The target is a glutaredoxin from the red alga Gelidium, and the sequence used here may be only one domain of it. Glutaredoxins are small enzymes that use glutathione to reduce disulfide bonds. The binder is a nanobody, a single antibody domain that reaches its target mainly through three loops: CDR1, CDR2 and CDR3.

Target sequence: MNIDNIINNYAIVIFIKGEASNPKCIYSVKVIDILNELNVPYKAINILCSPGMKEELKTYSNWPTIPQIYIDGEFIGGVDIITEMYYKKELQEILEVLLNS

Starting binder sequence: QVQLVESGGGLVQAGGSLRLSCAVSGRIRIFSALGWFRQAPGKEREFVATIGWSISSTLYADSVKGRFTISRDTAKNMVFLQMNSLKIEDTALYYCAVGRLVAGRLFSSEGFVDYWGQGTQVTVSS

The predicted pose of the binder on its target:
């Protein structure tokens, strides 16, 4: 899997366990809920469909857990960081700039 | 390549005010943060304030909270530092700085700065 290609073809990419319509872990559910609440388009990639993708992602981002969130081609964080940015309204500000420019 | 040019420094009496400007040439990325550091003679360069380029969040050193205000004008690619109630200990060379958000957070350490300006001198007289 070419992570660079995926994250640069979409404004928002999330790597999760399961599908966006049926996530398989509570942390993936929380990230999806935040993005759906903001009504923003995103590309969800189910890491369970590709053997070894979890380890590739950990190496790529130097981040040990799933989900992983990429915005404008940059790794932003996992569930805790995105949740904190959401409650501080910082995520909303960044996405407004990204999606309305 | 980003280049930073500070202006607005000068001599001011204690209790006075001064506004620094930083013009940024080049492309500023959406996840950038911009800020000010200062260096007094014989001291290490120290953090003053940062602001996000695409977020309105700010962070200030304790020594300047309530007296200094950082702001930016994204249309003009500029960052400003309004300095009020100036003290003699604010005398320093003030540097504009650009770096990236670190895990979604503003930086307060020069180790996270990618680009520096040349500095503008602020001298506060008694």
């Amino acid at each position: 899997m070419n992570i660079d290609n995926i994250i640069n073809n979409y404004a928002i990419v999330i790597f999760i366990k399961g599908e966006a319509s049926n996530p398989k872990c509570i942390y993936s559910v929380k990230v999806i809920d935040i993005l759906n609440e903001l009504n923003v388009p995103y590309k969800a990639i189910n890491i369970l469909c590709s053997p070894g993708m979890k380890e590739e992602l950990k190496t790529y981002s130097n981040w040990p857990t799933i989900p992983q969130i990429y915005i404008d081609g940059e790794f932003i964080g996992g569930v805790d960081i995105i949740t904190e940015m959401y409650y501080k309204k910082e995520l909303q500000e960044i996405l407004e700039v990204l999606l309305n420019s | 390549q980003v280049q930073l040019v500070e202006s607005g420094g000068g001599l001011v009496q204690a209790g006075g005010s001064l506004r620094l400007s930083c013009a940024v040439s080049g492309r500023i990325r959406i996840f950038s943060a911009l800020g000010w550091f200062r260096q007094a003679p014989g001291k290490e360069r120290e953090f003053v304030a940062t602001i996000g380029w695409s977020i309105s969040s700010t962070l200030y050193a304790d020594s300047v909270k309530g007296r200094f205000t950082i702001s930016r004008d994204t249309a003009k690619n500029m960052v400003f530092l309004q300095m009020n109630s100036l003290k003699i200990e604010d005398t320093a060379l003030y540097y504009c700085a650009v770096g990236r958000l670190v895990a979604g957070r503003l930086f307060s350490s020069e180790g996270f700065v990618d680009y520096w300006g040349q500095g503008t001198q602020v001298t506060v007289s008694s």

Residues in both chains are numbered sequentially along the sequences shown, so the nanobody numbers do not follow an antibody scheme.

The site on the target joins a helical face, with I81, M85, E90, E93, I94, V97 and L98, to a strand edge running from I71 through E74, F75, I76 and G77. The loop residues W63 and D72 lie alongside. It is thus a greasy surface bordered by acids. In the starting binder, R29 and R100 form salt bridges with the target's E74, and R105 forms one with E84. I30 and F31 cover apolar residues, I55 lies over I94 between E90 and E93, and S56 and S57 hydrogen-bond to E93 and E90.

All structures and binding outcomes below are computed by a model, not measured. Each variant is compared with the parent sequence, the best design so far.

### I30M with S57H

This variant changes two loops. In CDR1, I30 packs against the target's D72, I94, V97 and L98; in CDR2, S57 hydrogen-bonds to E90. The substitutions are I30M and S57H.

With both in place, the target is predicted to be engaged worse than by the parent sequence, which stays unchanged. The model gives no reliable placement for M30 or H57. Methionine is still apolar, so the bulkier histidine may be the poorer fit, though the pair cannot separate them.

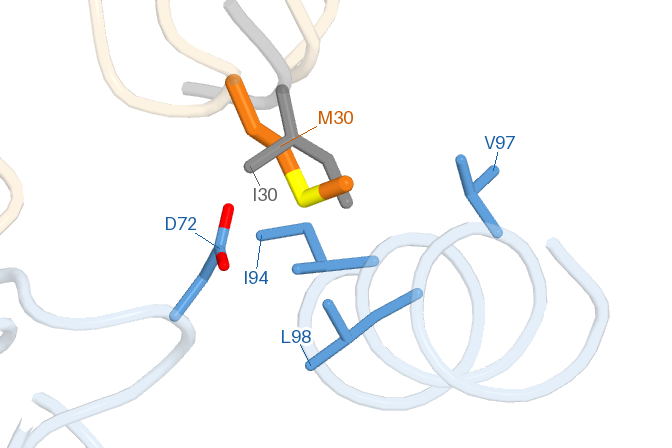
I30M beside the target's D72, I94, V97 and L98, with the old side chain in gray, the new one in orange and the target residues in blue. The close-ups each come from a single predicted structure, whose polar contacts are dashed; the text counts only contacts that most of the models share.

### F31S with G104T

F31 in CDR1 lies against the target's I71, E74, I76 and I94. G104 in CDR3 makes only slight contact with M85 and E90. The substitutions are F31S and G104T.

The F31S, G104T mutant is predicted to bind the target less avidly than the parent sequence, which is kept. Neither new residue can be placed with confidence. A likely reason is that serine, small and polar, cannot replace the apolar cover that phenylalanine gives.

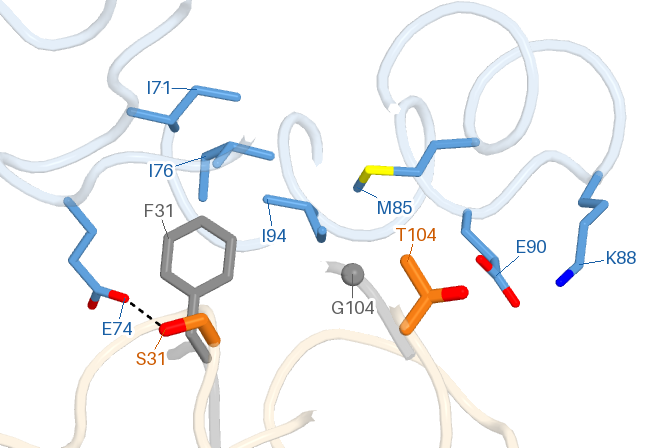
F31S and G104T near the target's I71, E74, I76, M85 and I94.

### R29L with R100W

R29 in CDR1 and R100 in CDR3 both form salt bridges with the target's E74. The substitutions R29L and R100W replace both with uncharged side chains.

Due to R29L and R100W, the interaction is predicted to be undermined, and the parent sequence stands. The new contacts are uncertain, but neither leucine nor tryptophan can form a salt bridge, which probably leaves E74 without a charged partner.

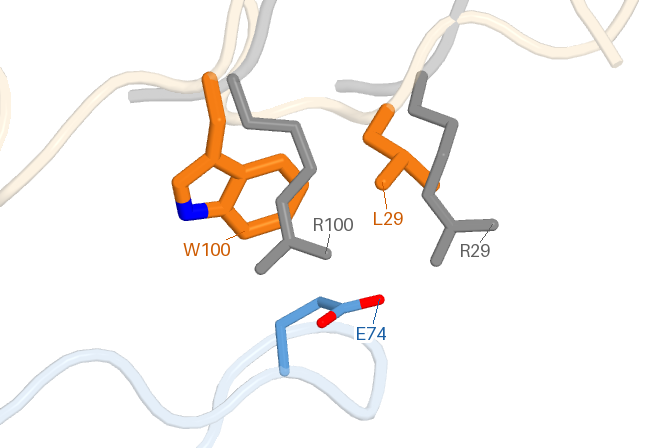
R29L and R100W facing the target's E74.

### I55H with A103L

I55 in CDR2 packs on the target's E90, E93 and I94, while A103 in CDR3 only grazes I81. The substitutions are I55H and A103L.

I'd call the pair a predicted winner for binding the target, and both substitutions enter the parent sequence. H55 keeps the contacts with E90, E93 and I94, and L103 now packs on W63 and I81. The larger apolar side chain at 103 may account for the gain, since the contacts at 55 are unchanged.

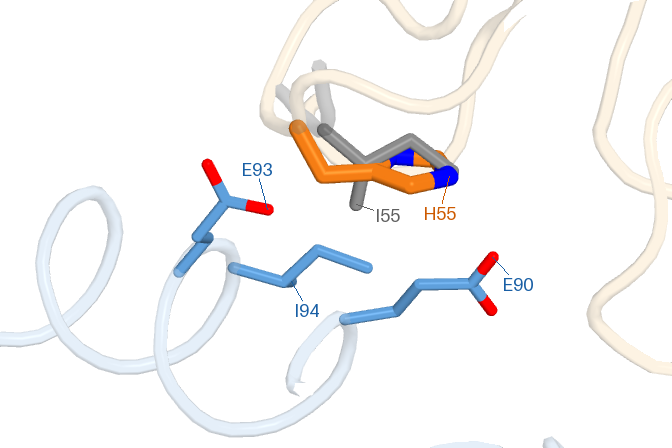
I55H against the target's E90, E93 and I94.

### H55G with V113P

H55, now in the parent sequence, packs on the target's E90, E93 and I94. V113, late in CDR3, has no lasting contact with the target. The substitutions are H55G and V113P.

Taken as a pair, H55G and V113P appear in the model to disfavor binding strongly, so H55 and V113 remain. The variant's own pose is not dependable. Glycine has no side chain with which to cover I94, a plausible cause, although proline's effect on the loop cannot be excluded.

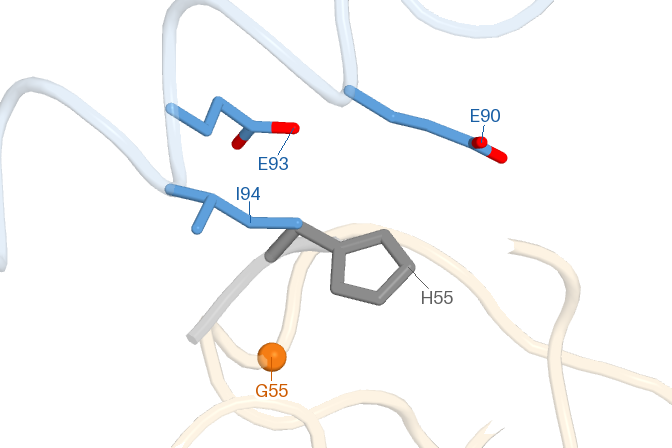
H55G, laid onto the earlier design's pose, near the target's E90, E93 and I94.

### H55I with F112E

H55 again packs on the target's E90, E93 and I94. F112 in CDR3 makes no steady contact with the target. The substitutions are H55I, which restores the starting residue, and F112E.

With H55I and F112E in place, the target is predicted to be engaged better than by the parent sequence, and both are carried forward. I55 keeps all three contacts and E112 still touches nothing steadily. Elsewhere, F31 gains packing on E74, while R29 loses its packing there and R105 loses its salt bridge with E84. These contacts do not explain the gain.

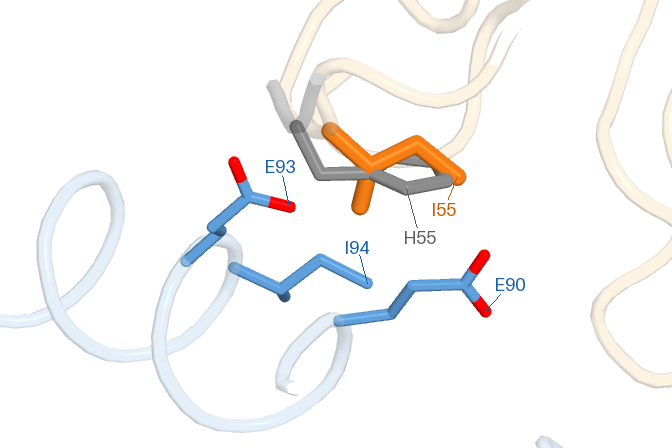
H55I against the target's E90, E93 and I94.

### R29S with I55R

In this parent sequence R29 makes only light contact with the target's E74, and I55 packs on E90, E93 and I94. The substitutions are R29S and I55R.

The R29S, I55R mutant is predicted to bind the target far less avidly than the parent sequence, which is retained. Its new contacts cannot be assigned. R55 would bring positive charge near two glutamates, yet that does not rescue the variant; the loss of isoleucine's apolar surface against I94 may matter more.

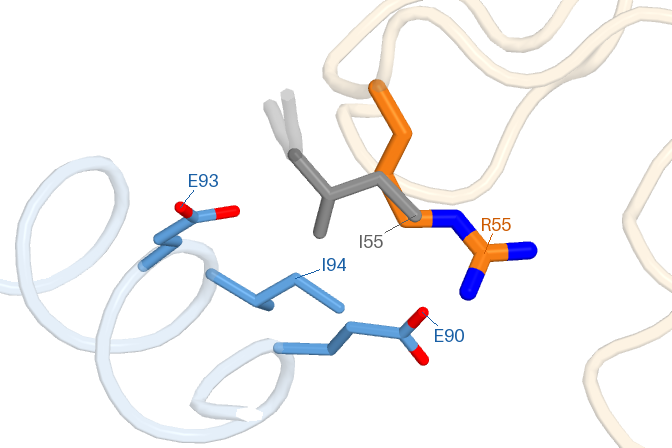
I55R near the target's E90, E93 and I94.

### F31L with S57T and S108G

F31 packs on the target's I71, E74, I76 and I94, and S57 hydrogen-bonds to E90. S108 in CDR3 has no steady contact. The substitutions are F31L, S57T and S108G.

Due to these three substitutions, the interaction is predicted to be reinforced, and all three join the parent sequence. L31 keeps I71, E74 and I94 but gives up I76, T57 preserves the hydrogen bond to E90, and G108 remains out of contact. I30 also loses its packing on I94. The contacts, slightly fewer than before, do not explain the improvement.

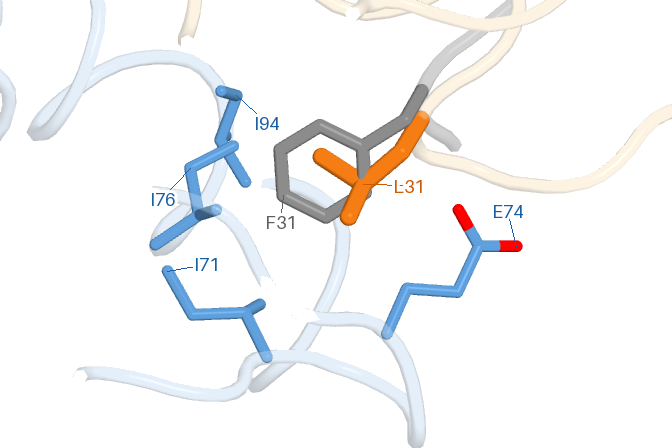
F31L among the target's I71, E74, I76 and I94.

### L31F with R100K

L31 packs on the target's I71, E74 and I94, and R100 forms a salt bridge with E74. The substitutions are L31F, a return to the starting residue, and R100K.

I'd call the pair a predicted loser for binding the target, so L31 and R100 stay. F31 regains I76, I30 gains D72 and I94, and L103 gains I81, while S54 loses I94. K100, however, has no steady contact. The lost salt bridge probably outweighs the added packing, even though lysine is also positively charged.

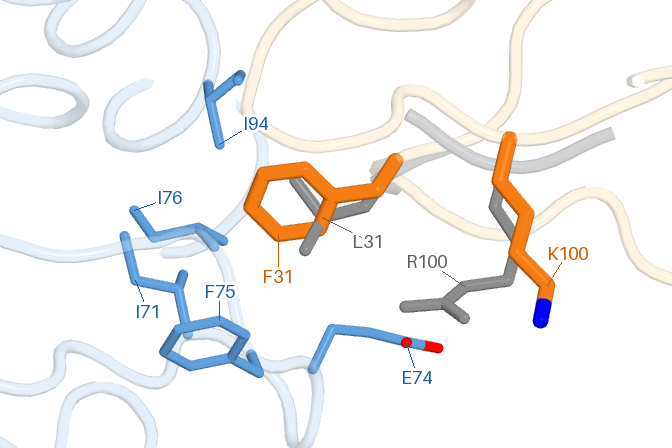
L31F and R100K near the target's I71, E74, F75, I76 and I94.

### R29Y with I55D and S56Y

R29 now forms a salt bridge with the target's E74, and its side chain hydrogen-bonds to the backbone of D72. I55 packs on E90, E93 and I94. S56 hydrogen-bonds to E93 through both its backbone and its side chain. The substitutions are R29Y, I55D and S56Y.

Taken as a set, they appear in the model to disfavor binding strongly, and none is kept. No new contact can be read with confidence. D55 would place negative charge near E90 and E93, where repulsion is likely.

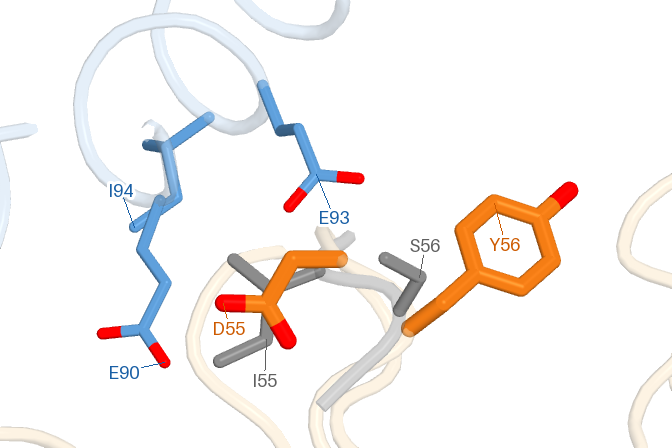
I55D and S56Y, laid onto the earlier design's pose, near the target's E90, E93 and I94.

### R29H with S54L and I55R

R29 holds the target's E74 and the backbone of D72, S54 in CDR2 packs on I94 and V97, and I55 packs on E90, E93 and I94. The substitutions are R29H, S54L and I55R.

With these in place, the target is predicted to be engaged far worse than by the parent sequence, which does not change. The replacements have no trustworthy pose. Histidine usually carries less positive charge than arginine, so a weaker hold on E74 may contribute.

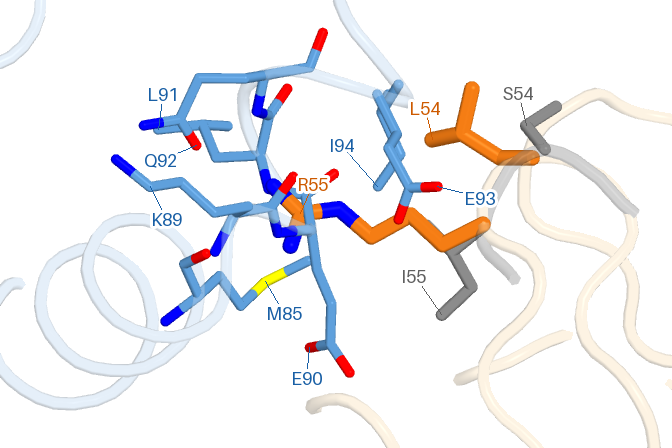
I55R and S54L, laid onto the earlier design's pose, near the target's E90, E93 and I94.

### I55H with G104V

I55 packs on the target's E90, E93 and I94, and G104 lightly brushes I76, I81, M85 and E90. The substitutions are I55H and G104V.

The I55H, G104V mutant is predicted to bind the target far less avidly than the parent sequence, which is kept. Neither residue settles into a dependable pose. H55 belonged to an earlier parent sequence, so suspicion falls on the bulk that valine adds at 104, but this variant does not isolate it.

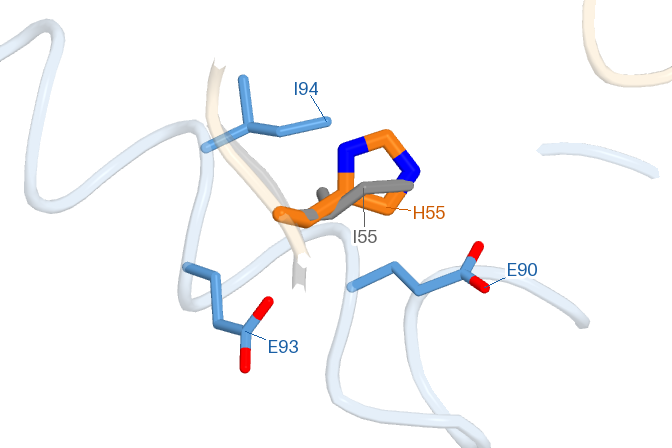
I55H beside the target's E90, E93 and I94.

### L31F with L103N

L31 packs on the target's I71, E74 and I94, and L103 packs on W63 and F75. The substitutions are L31F and L103N.

Due to L31F and L103N, the interaction is predicted to be severely undermined, and both leucines stay. F31 gains I76, I30 gains D72 and I94, and R105 recovers its salt bridge with E84. N103 loses W63 and F75 and packs on I81 instead. Asparagine's polar side chain is probably a poor substitute for leucine beside those aromatic residues.

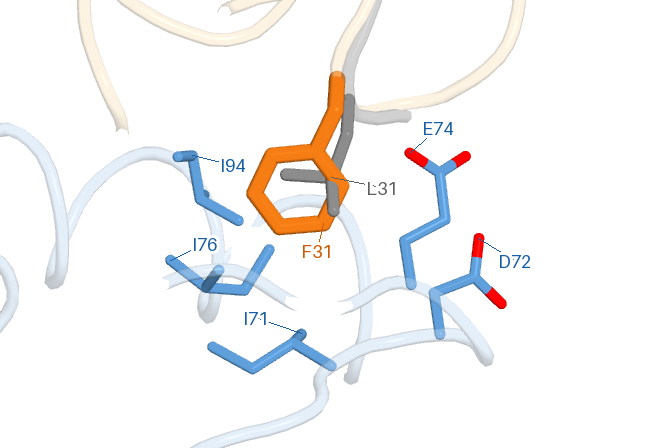
L31F near the target's I71, D72, E74, I76 and I94.

### S54D with S56A and L103M

S54 packs on the target's I94 and V97, S56 hydrogen-bonds to E93 through backbone and side chain, and L103 packs on W63 and F75. The substitutions are S54D, S56A and L103M.

I'd call this set a clear predicted loser for binding the target, and the parent sequence is unchanged. The new contacts are unresolved. D54 would set a charge against apolar I94 and V97, which is a likely penalty; methionine remains apolar, so its part is unclear.

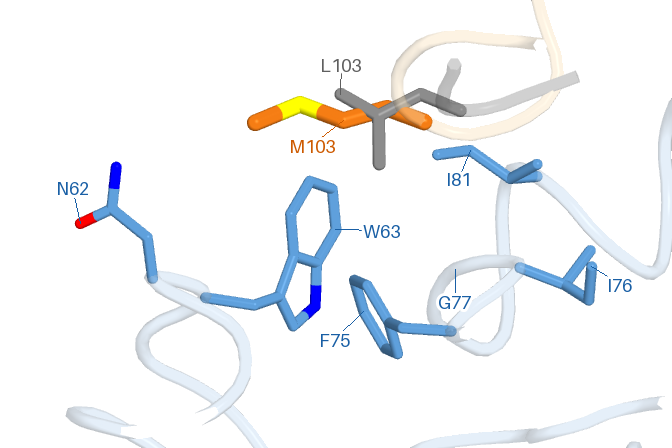
L103M near the target's W63, F75, I76 and I81.

### L31R with T57N

L31 packs on the target's I71, E74 and I94, and T57 hydrogen-bonds to E90. The substitutions are L31R and T57N.

Taken as a pair, L31R and T57N appear in the model to disfavor binding strongly, so L31 and T57 remain. Their replacements cannot be placed reliably. R31 could in principle attract E74, but a charged side chain is probably ill suited to the apolar I71 and I94.

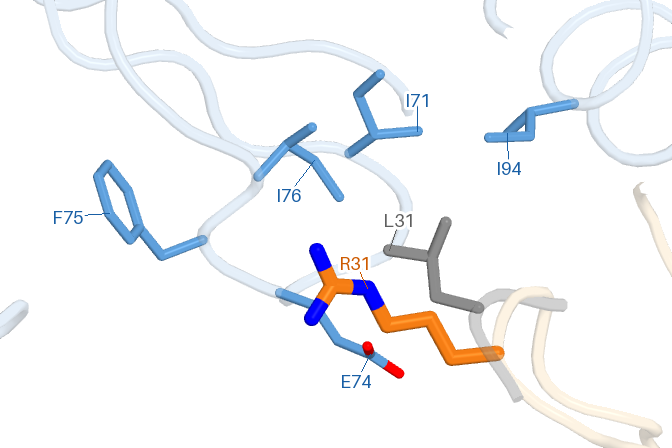
L31R near the target's I71, E74, F75, I76 and I94.

### R29Y with S54L and S56R

R29 pairs with the target's E74 and hydrogen-bonds to the backbone of D72. S54 packs on I94 and V97, and S56 hydrogen-bonds to E93. The substitutions are R29Y, S54L and S56R.

With all three in place, the target is predicted to be engaged far worse than by the parent sequence, and none is adopted. The modelled contacts are too uncertain to interpret. Tyrosine is normally uncharged, so losing the salt bridge with E74 is one probable cost.

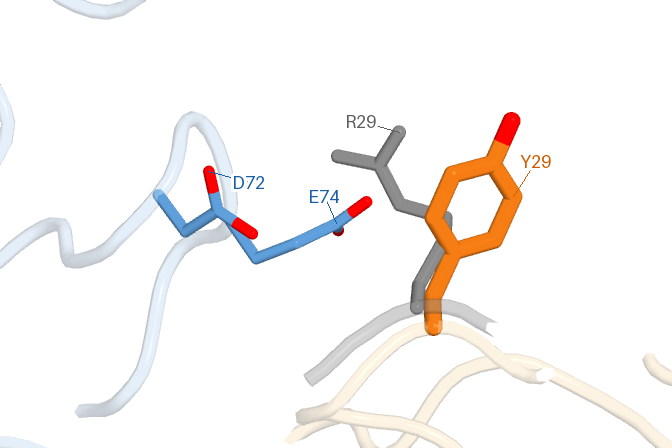
R29Y near the target's D72 and E74.

### S54A with I55L and S56T

S54 packs on the target's I94 and V97, I55 on E90, E93 and I94, and S56 hydrogen-bonds to E93. The substitutions S54A, I55L and S56T are all modest in size.

The triple mutant is predicted to bind the target less avidly than the parent sequence, which stays in place. A54 keeps both contacts. T56 keeps its hydrogen bonds and adds packing on E93, and I30 gains D72. L55 loses E93, the only contact lost, so leucine's different shape may be the weakness.

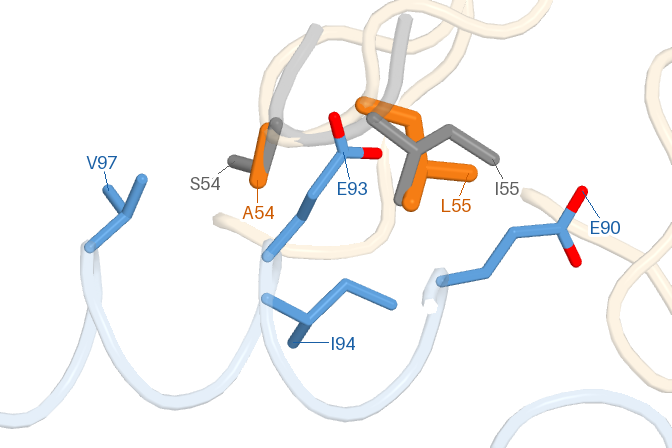
I55L and S54A near the target's E90, E93, I94 and V97.

### S56T with G104D

S56 hydrogen-bonds to the target's E93 through backbone and side chain, and G104 lightly touches I76, I81, M85 and E90. The substitutions are S56T and G104D.

Due to S56T and G104D, the interaction is predicted to be heavily undermined, and neither is kept. No firm contacts emerge for the new residues. T56 can keep the hydrogen bonds in another variant, so the negative charge of D104 near E90 is the likelier problem.

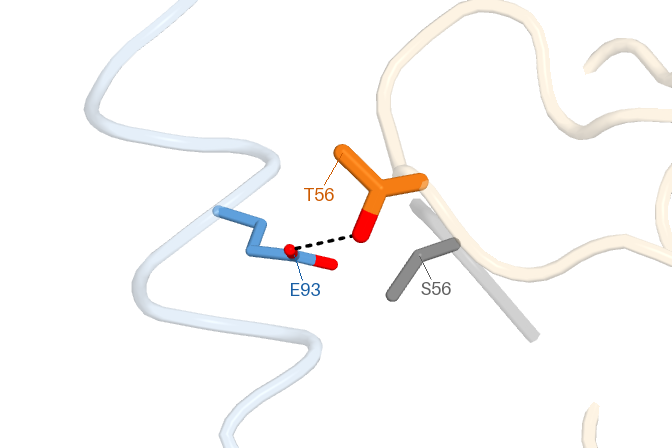
S56T beside the target's E93.

### I55R with G104P

I55 packs on the target's E90, E93 and I94, and G104 makes faint contact with I76, I81, M85 and E90. The substitutions are I55R and G104P.

I'd call the pair a strong predicted loser for binding the target, so I55 and G104 remain. Neither replacement has a convincing pose. Proline is bulkier and stiffer than glycine, which may disturb CDR3, while R55 again gives up isoleucine's apolar surface.

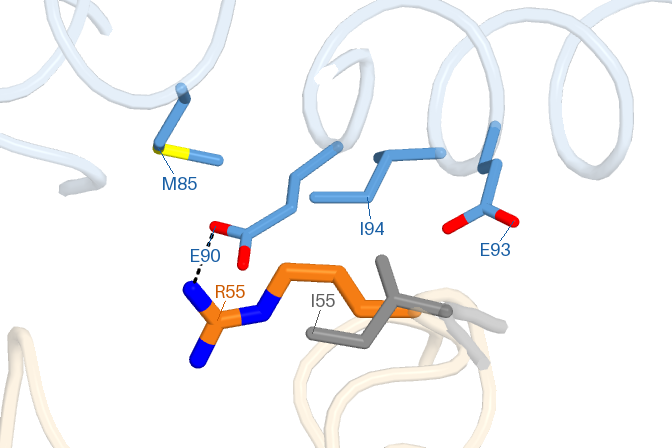
I55R near the target's M85, E90, E93 and I94.

### The best design

The best design overall is the parent sequence that carries F31L, S57T, A103L, S108G and F112E. It is predicted to bind far better than the starting sequence, and its modelled interface deserves moderate confidence.

Final binder sequence: QVQLVESGGGLVQAGGSLRLSCAVSGRIRILSALGWFRQAPGKEREFVATIGWSISTTLYADSVKGRFTISRDTAKNMVFLQMNSLKIEDTALYYCAVGRLVLGRLFGSEGEVDYWGQGTQVTVSS

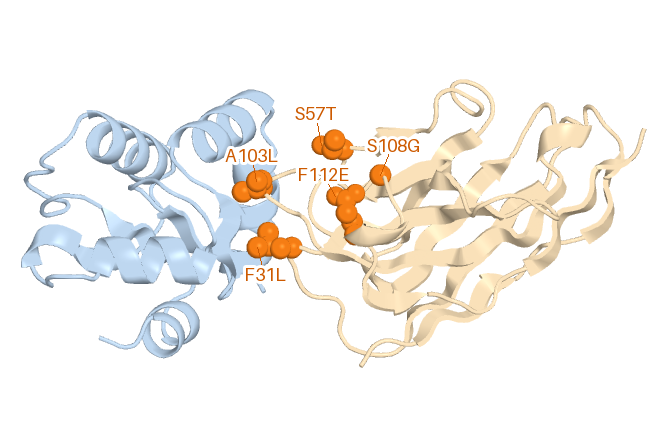
The whole complex, with the target in pale blue, the binder in pale orange and the side chains that differ from the start as orange spheres.

### What this target wants from a binder

The predictions favor positive charge opposite the target's E74. R29 and R100 both form salt bridges there, and every variant that replaces either one fares worse. Lysine at 100 keeps the charge but loses the contact, so arginine looks the safer choice.

They also favor apolar side chains over the greasy surface. Isoleucine suits position 55, between E90 and E93 and against I94. Histidine is tolerated there in one background, while glycine, aspartate, arginine and leucine appear only in weaker variants. At 31, leucine and phenylalanine both pack well, whereas serine and arginine accompany losses. Leucine at 103 reaches W63 and F75. I30 covers V97 and L98, and its single replacement, methionine, was never tested alone.

Small polar residues suit the acidic edge. S56 hydrogen-bonds to E93, and serine or threonine at 57 does so to E90. S54 lies against I94 and V97, and no replacement there accompanies a gain.

The predictions advise against negative charge near E90 and E93, and against any side chain at 104, where threonine, valine, aspartate and proline all appear in weaker variants. Because substitutions were always combined, these lessons are tendencies, not isolated effects. The changes at 108 and 112 touch nothing steadily, and their role remains open.